Fitting a minibinder to Veillonella Csm2

The surface this binder covers is mostly helical, with nonpolar and aromatic side chains set among charged ones. It belongs to Csm2, a CRISPR system Cms protein from Veillonella, and the 75-residue minibinder meets it with its second and third helices. All structures here, and all verdicts on whether binding rises, falls or holds, are computed rather than measured.

Target sequence: MIQGKFNWDIDIVTKAEETIGRLRYNPKCKKTDEVFDVKYAQVRKILSSVVAIKNKLGVEQRKSKSFDKLPDSIAMEVRFLKTTFLYQAGRDKDYKYPIKSFIEDSQLVEMVECIGTDVKKFDMFCKYVEALVAFYKYRAVSVIADTNDTWNKNKPYNNQNYNQSNGNRR

Starting binder: SEEEYQRVKSELEDAAQNKSQLTAIDILGDYKDRSPNSPDHSDDSRQIIKRLKSVLRILIRQKFYEDDGVAPGNN

The two are predicted to dock like this:
Amino acid sequence: MIQGKFNWDIDIVTKAEETIGRLRYNPKCKKTDEVFDVKYAQVRKILSSVVAIKNKLGVEQRKSKSFDKLPDSIAMEVRFLKTTFLYQAGRDKDYKYPIKSFIEDSQLVEMVECIGTDVKKFDMFCKYVEALVAFYKYRAVSVIADTNDTWNKNKPYNNQNYNQSNGNRR
Amino acid sequence: SEEEYQRVKSELEDAAQNKSQLTAIDILGDYKDRSPNSPDHSDDSRQIIKRLKSVLRILIRQKFYEDDGVAPGNN
């Protein structure tokens, strides 16, 4: 049972890897940035939004010399990420709602709701989003490598050929 | 060969430590592109790629843990 707030006492690195592991394949993909029905650019856009805030935080920390709390202006921008994510999820009209599903499964909204002014939680959140991008790229490269084994009939690309697993058809 | 694996493994480790995880991932992609172009798609090449994927996964995970031990679920 969830606690009504995100529990930061979890392994966010493993969470990011598992979240990326649940992305659905684009069965017609031949390129790493289109392997999944959530595109690389869409995940990168989330990272870009977070990095922009992280950079502003760096500037503010040099001015105020405070390193244990988010300045109020930064905390407001972090809270606004929730609105950004909900908007992205709400406007998803693609088949089977890949962006909505990703935002829900990754729990980006729940995480952002629990940051407040806590610099350590914001740092963990930034690491989580960076990990999402890293594992996306890693998994996309790995899937492309595995599809070179489609002549092996043992491919985990999607369910097209698994149940039939008889490579002699061709 | 084991020598080829160790050489590319060292490249991955150096990139992950001294550059970026995305650079390390690109090195694996480049190796895969080079290796499948050999005259056969030997078990050796596929085993090297499989081993390198495992190394890269570990390197990616380790980088995110190194800064502060914020991974309480490592049990």
């Amino acid at each position: 049972m969830i606690q009504g707030k995100f529990n930061w006492d979890i392994d966010i690195v493993t969470k990011a890897e598992e979240t990326i592991g649940r992305l659905r394949y684009n069965p017609k993909c031949k390129k790493t940035d289109e392997v999944f029905d959530v595109k690389y650019a869409q995940v990168r856009k989330i990272l870009s939004s977070v990095v922009a805030i992280k950079n502003k935080l760096g500037v503010e920390q040099r001015k105020s010399k405070s390193f244990d709390k988010l300045p109020d202006s930064i905390a407001m921008e972090v809270r606004f990420l929730k609105t950004t994510f909900l908007y992205q999820a709400g406007r998803d009209k693609d088949y089977k709602y890949p962006i909505k599903s990703f935002i829900e499964d990754s729990q980006l909204v729940e995480m952002v709701e629990c940051i407040g002014t806590d610099v350590k939680k914001f740092d963990m959140f930034c690491k989580y989003v960076e990990a999402l991008v890293a594992f996306y790229k890693y998994r996309a490269v790995s899937v492309i490598a595995d599809t070179n084994d489609t002549w092996n009939k043992n491919k985990p690309y999607n369910n097209q050929n698994y149940n039939q697993s008889n490579g002699n058809r061709r | 060969s084991e020598e080829e694996y160790q050489r590319v493994k060292s490249e991955l480790e150096d990139a992950a430590q001294n550059k970026s995880q995305l650079t390390a991932i690109d090195i694996l992609g480049d190796y895969k592109d080079r290796s499948p172009n050999s005259p056969d798609h030997s078990d050796d090449s596929r085993q090297i790629i499989k081993r390198l994927k495992s190394v890269l996964r570990i390197l990616i995970r380790q980088k995110f843990y190194e800064d502060d031990g914020v991974a309480p679920g490592n049990n």

Each round makes one substitution in the parent, the best binder so far.

The first round makes Lys53Glu in helix 3. The binder's lysine forms a salt bridge with target Asp146, rests against Ser142 and has a backbone hydrogen bond to Tyr138. Is reversing its charge bad news for predicted binding? No, it is good news, and the variant becomes the parent. Glu53 loses the bridge, keeps the other contacts and leans on Tyr138, while the pose shifts and binder Lys32 bonds to the backbone of target Ser142. The new seating may outweigh the lost bridge.

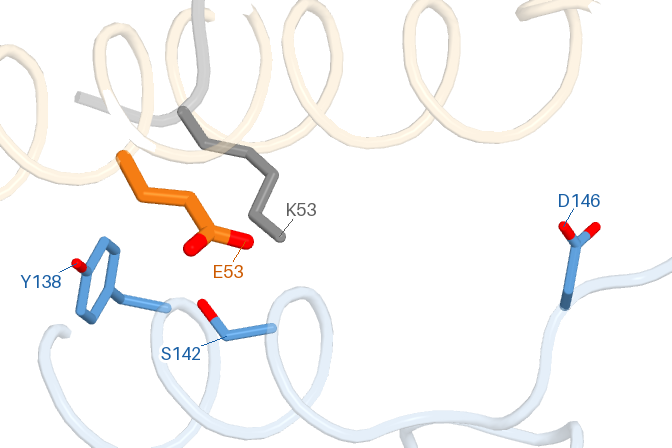
Lys53Glu, with the old side chain gray, the new one orange, and target Tyr138, Ser142 and Asp146 blue. In every panel, a dashed line is a polar contact in that particular model; the text counts only contacts that most of the models share.

Glu53Tyr puts an aromatic ring at the same position, beside target Tyr138 and Ser142. Should you prioritize it when choosing binders to make? No, predicted binding falls sharply, and Glu53 stays. No reliable pose emerges, so crowding by the ring is only a guess.

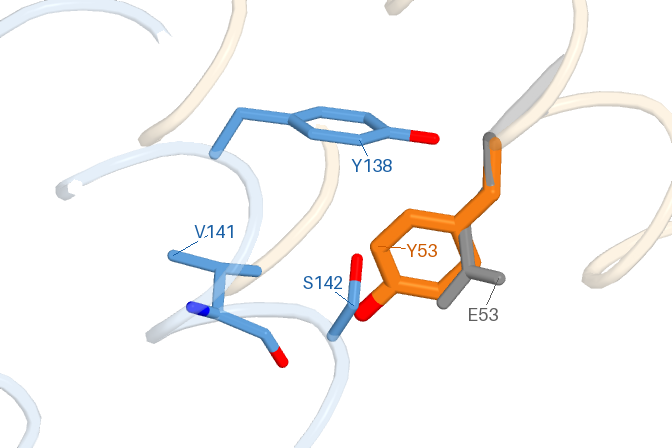
Glu53Tyr, laid onto the parent's pose, near target Tyr138, Val141 and Ser142.

Asp68Leu replaces a helix 3 aspartate that only grazes target Lys127. Which word fits the variant's predicted binding, stronger or weaker? Much stronger, and it is the new parent. Leu68 nestles against target Ile12, Met124 and Lys127, and in the shifted pose binder Tyr65 gains a hydrogen bond to target Thr14. Leucine probably covers a nonpolar patch that suits a carboxylate poorly.

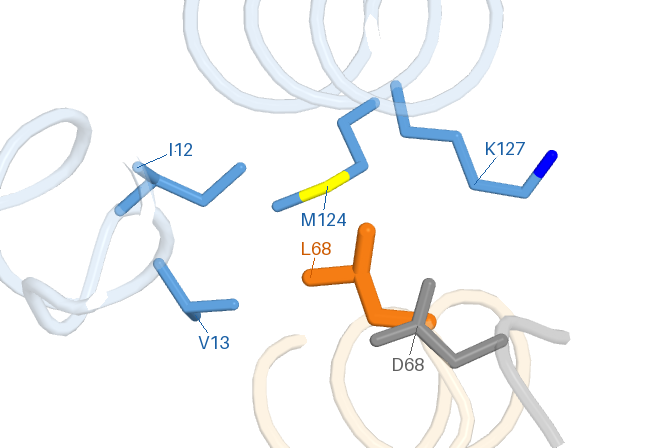
Asp68Leu with target Ile12, Val13, Met124 and Lys127.

Gly29Val adds a side chain in helix 2, where glycine scarcely reaches target Val141. Is that bad news for binding? Yes, the prediction is weaker, and glycine stays. Val29 presses against Val141 and the pose moves, suggesting there is little room for a side chain here.

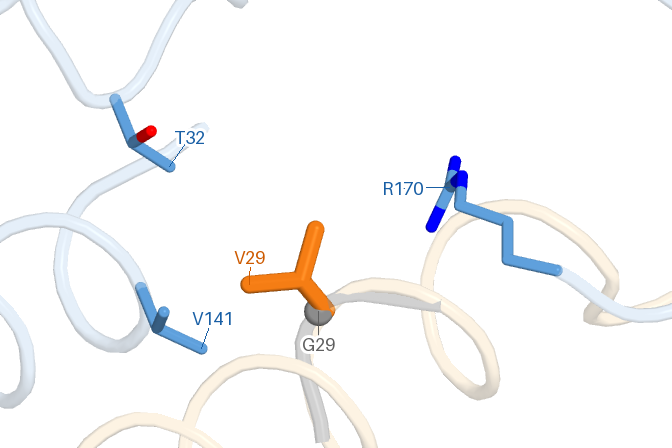
Gly29Val near target Val141, with the parent laid onto the new pose.

Arg61Gly removes a helix 3 side chain that lies against target Val13 and Phe135, hydrogen-bonds to Thr14 and pairs with Glu17. Does it deserve priority? No, expected binding drops steeply, and the parent stands. The variant cannot be placed with confidence. Glycine can supply none of those side-chain interactions and may also loosen the helix.

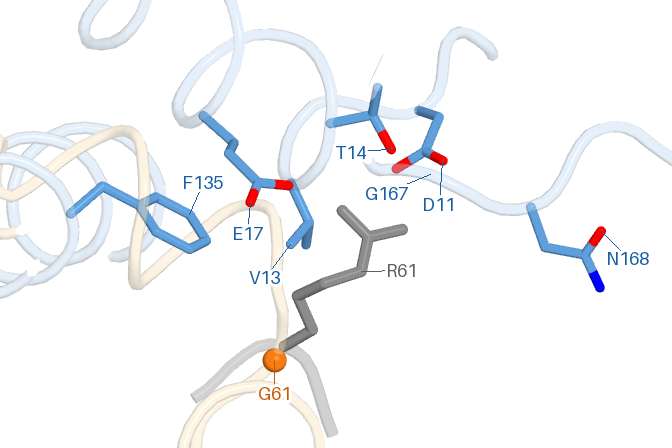
Arg61Gly, laid onto the parent's pose, with target Val13, Thr14, Glu17 and Phe135.

Pro36Ile changes a helix 2 residue that has no lasting contact with the target. Is modelled binding stronger or weaker? Stronger, and the substitution is carried forward. The pose adjusts and Ile36 meets target Ala145 and Asp149, so the larger nonpolar side chain plausibly extends the interface. Removing proline may also free the backbone to settle differently.

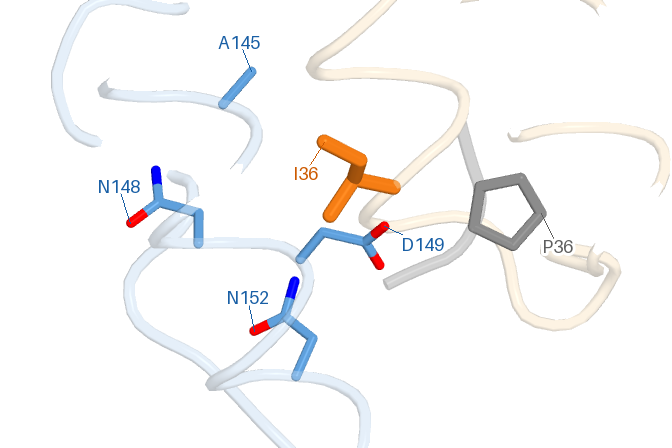
Pro36Ile near target Ala145, Asn148 and Asp149, with the parent laid onto the new pose.

Asp67Pro replaces a helix 3 aspartate that touches target Lys127 and sits near the like charge of Glu130. Is this bad news? Yes, predicted binding is far weaker, and Asp67 remains. Pro67 still touches Lys127, but binder Leu68 loses its hold on target Ile12, Met124 and Lys127. Proline lacks the backbone hydrogen that helices use for bonding, and likely distorts the turn that positions its neighbor.

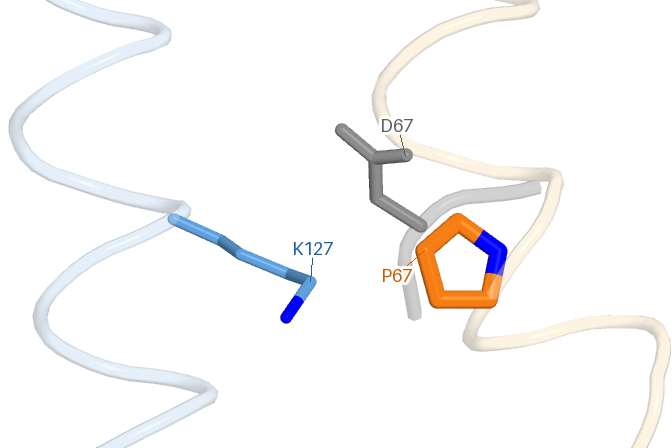
Asp67Pro beside target Lys127.

Phe64Val shrinks a helix 3 residue lying among target Val13, Glu130, Ala131 and Ala134. Should it move up your list? No, computed binding falls a long way, and the parent is unchanged. Valine reaches only Val13 and Ala131, the pose shifts, and binder Tyr65 loses its bond to target Thr14. Valine seems too short to fill this space.

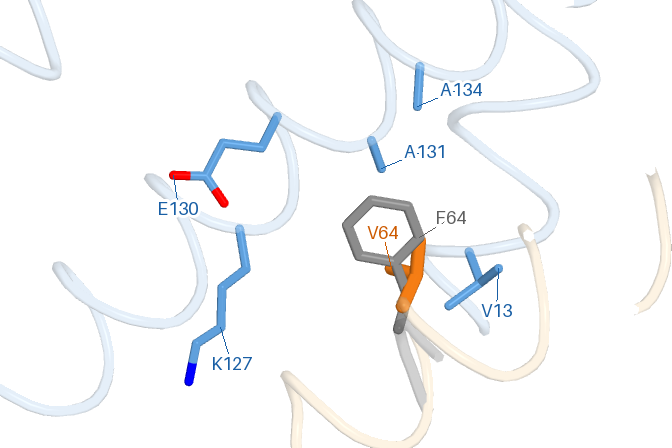
Phe64Val among target Val13, Glu130, Ala131 and Ala134.

Arg46Tyr alters a helix 3 arginine that, in this parent, pairs with target Asp149 and lies against the similarly charged Lys153. Stronger or weaker? Neither, as predicted binding is about equal, and Arg46 is retained. In a shifted pose, Tyr46 joins binder Ile36 and Ile49 against target Trp151. The new packing may roughly repay the lost salt bridge.

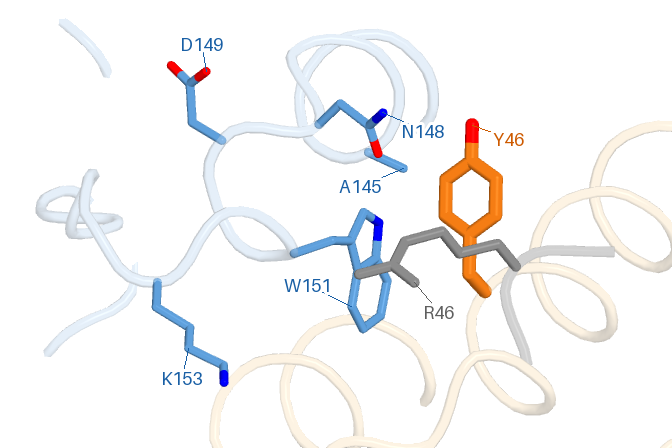
Arg46Tyr with target Asp149, Trp151 and Lys153.

Asp33Lys reverses the charge of a helix 2 residue that makes no consistent target contact. Does that spell trouble for binding? No, the prediction improves, and this variant takes over as parent. Lys33 lies against target Ile144, while binder Ile25 reaches target Ala134 and binder Asp67 forms a salt bridge with target Lys127. Lysine has no salt-bridge partner here, so its long hydrocarbon stem and these distant adjustments may account for the gain.

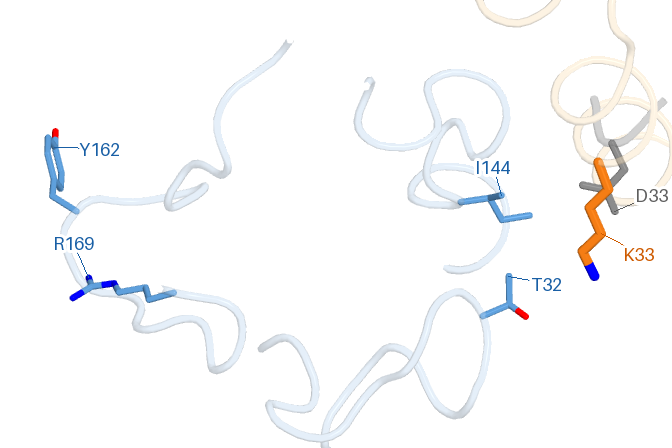
Asp33Lys with target Ile144, Tyr162 and Arg169.

Phe64Leu returns to the binder's ring among target Val13, Glu130, Ala131 and Ala134. Is it one to prioritize? There is no particular reason to, since expected binding is about the same, and Phe64 stays. Leu64 touches target Val13, Ala131 and Phe135, and binder Asp67 trades its bridge with target Lys127 for a backbone hydrogen bond. Set beside valine, this suggests that the position needs nonpolar reach more than an aromatic ring.

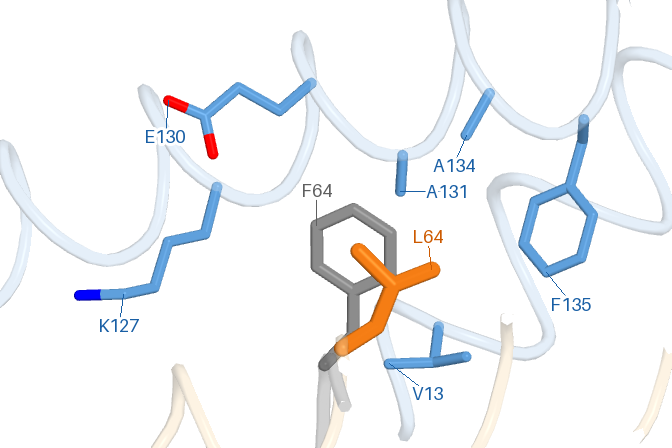
Phe64Leu among target Val13, Ala131, Ala134 and Phe135.

Arg57Lys swaps positive residues in helix 3, where arginine pairs with target Glu17 and rests on both it and Tyr138. Would you call the result stronger or weaker? Neither, for modelled binding is about level, and the parent keeps arginine. Although binder Asp67 loses its bridge to target Lys127, lysine preserves the Glu17 pairing and the Tyr138 contact, which appears to be enough.

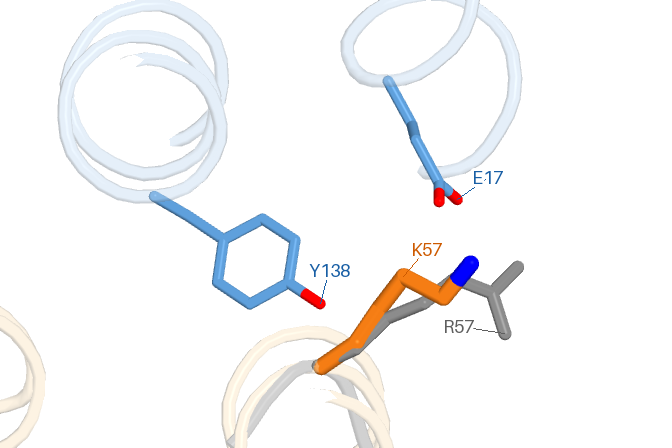
Arg57Lys with target Glu17 and Tyr138.

Arg61Lys makes the same exchange at the binder arginine that engages target Val13, Thr14, Glu17 and Phe135. Is it bad news here? No, it is neither good nor bad for predicted binding, and Arg61 stays. Lysine reproduces the packing, the hydrogen bond and the salt bridge. Together with the glycine result, this points to a need for a long, positive side chain.

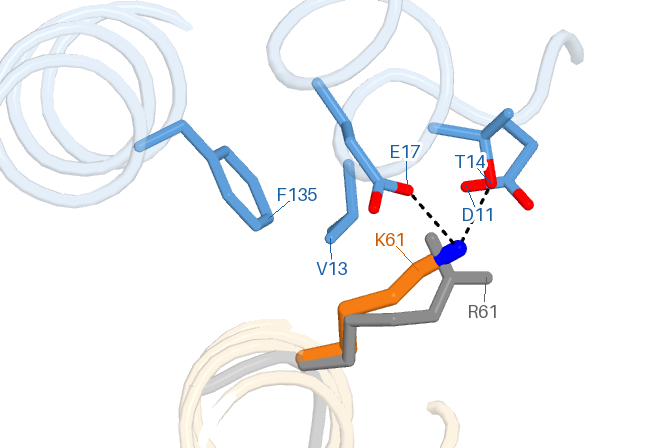
Arg61Lys with target Val13, Thr14, Glu17 and Phe135.

Lys32Tyr replaces a helix 2 lysine that hydrogen-bonds to the target backbone at Val141, Ser142 and Ile144 and also rests on Ile144. Should you favor making it? No, computed binding falls, and lysine is kept. Tyr32 contacts Ile144 and Ala145 but retains only the Ile144 bond. Target Asp146 also exchanges binder Ile36, His41 and Arg46 for a bridge with Lys50, ending up near the like charge of Glu53. A single hydroxyl probably cannot replace an ammonium group that serves several backbone carbonyls at once.

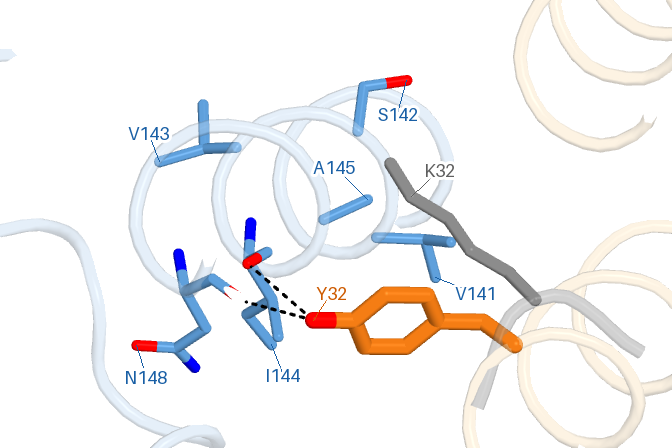
Lys32Tyr with target Val141, Ser142, Ile144 and Ala145.

Gly29Asn puts a polar side chain where the binder's glycine now just brushes target Val141 and Ile144. Is predicted binding stronger or weaker? Weaker, so the parent keeps glycine. Asn29 sits against Val141, but binder His41 and Arg46 let go of target Asp146, and binder Asp67 loses its bridge to target Lys127. Since valine also does worse, the likelier problem is size rather than polarity.

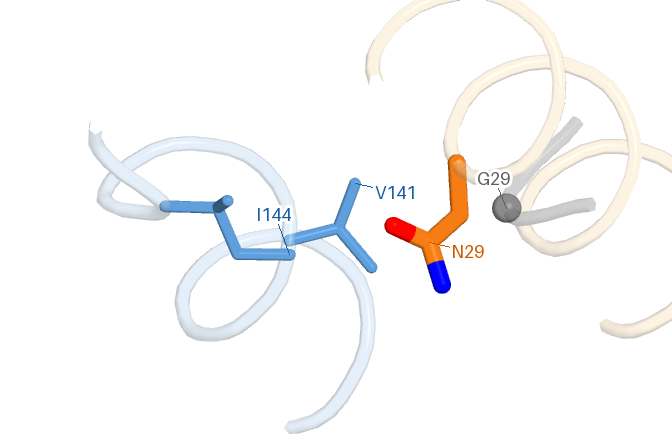
Gly29Asn beside target Val141 and Ile144.

Leu22Tyr enlarges a helix 2 residue that leans on target Lys137. Does it merit priority? Not especially, because expected binding hardly changes, and Leu22 remains. Tyr22 touches target Val133 and Ala134 as well as Lys137, but binder Ile25 loses Ala134, and binder Ile36 and His41 lose target Asp146. The gains and losses may simply cancel.

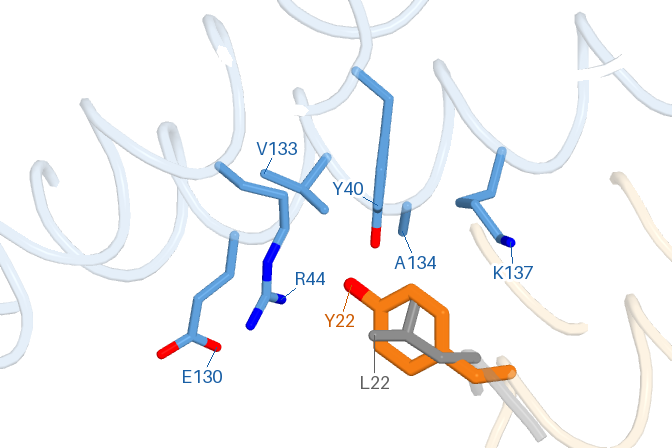
Leu22Tyr with target Val133, Ala134 and Lys137.

The best design of the series carries Asp33Lys/Pro36Ile/Lys53Glu/Asp68Leu. It ranks far above the start in predicted binding, and its modelled interface is a confident one.

Final binder: SEEEYQRVKSELEDAAQNKSQLTAIDILGDYKKRSINSPDHSDDSRQIIKRLESVLRILIRQKFYEDLGVAPGNN

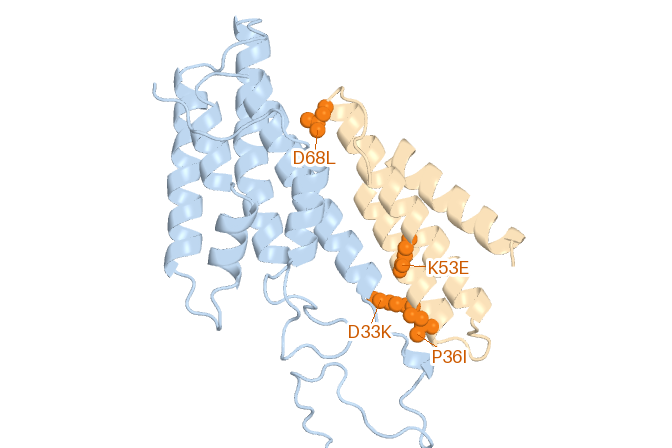
The whole final complex, with the target pale blue, the binder pale orange and the side chains that differ from the start as orange spheres.

Against this target, the predictions favor a binder whose helix 3 combines nonpolar reach with positive charge. That means leucine at 68 against target Ile12, Met124 and Lys127, phenylalanine or leucine at 64 over target Val13 and Ala131, and arginine or lysine at 57 and 61 facing target Glu17. At 53, glutamate is the best of the residues tried. Binder Ile25, Leu56 and Ile60 surround target Tyr138, and binder Tyr65 bonds to target Asp11 and Thr14, though no round tests these positions.

On helix 2, the predictions favor glycine at 29, lysine at 32 to bond with the target backbone, lysine at 33 beside target Ile144, and isoleucine at 36, which ends up against target Asp146, Thr147 and Asn148. They argue against added bulk at 29, tyrosine at 32 or 53, short residues at 61 or 64, and proline at 67. Extra aromatic contact at 22 or 46 brings no predicted advantage, so weigh each new contact against what the rest of the interface gives up.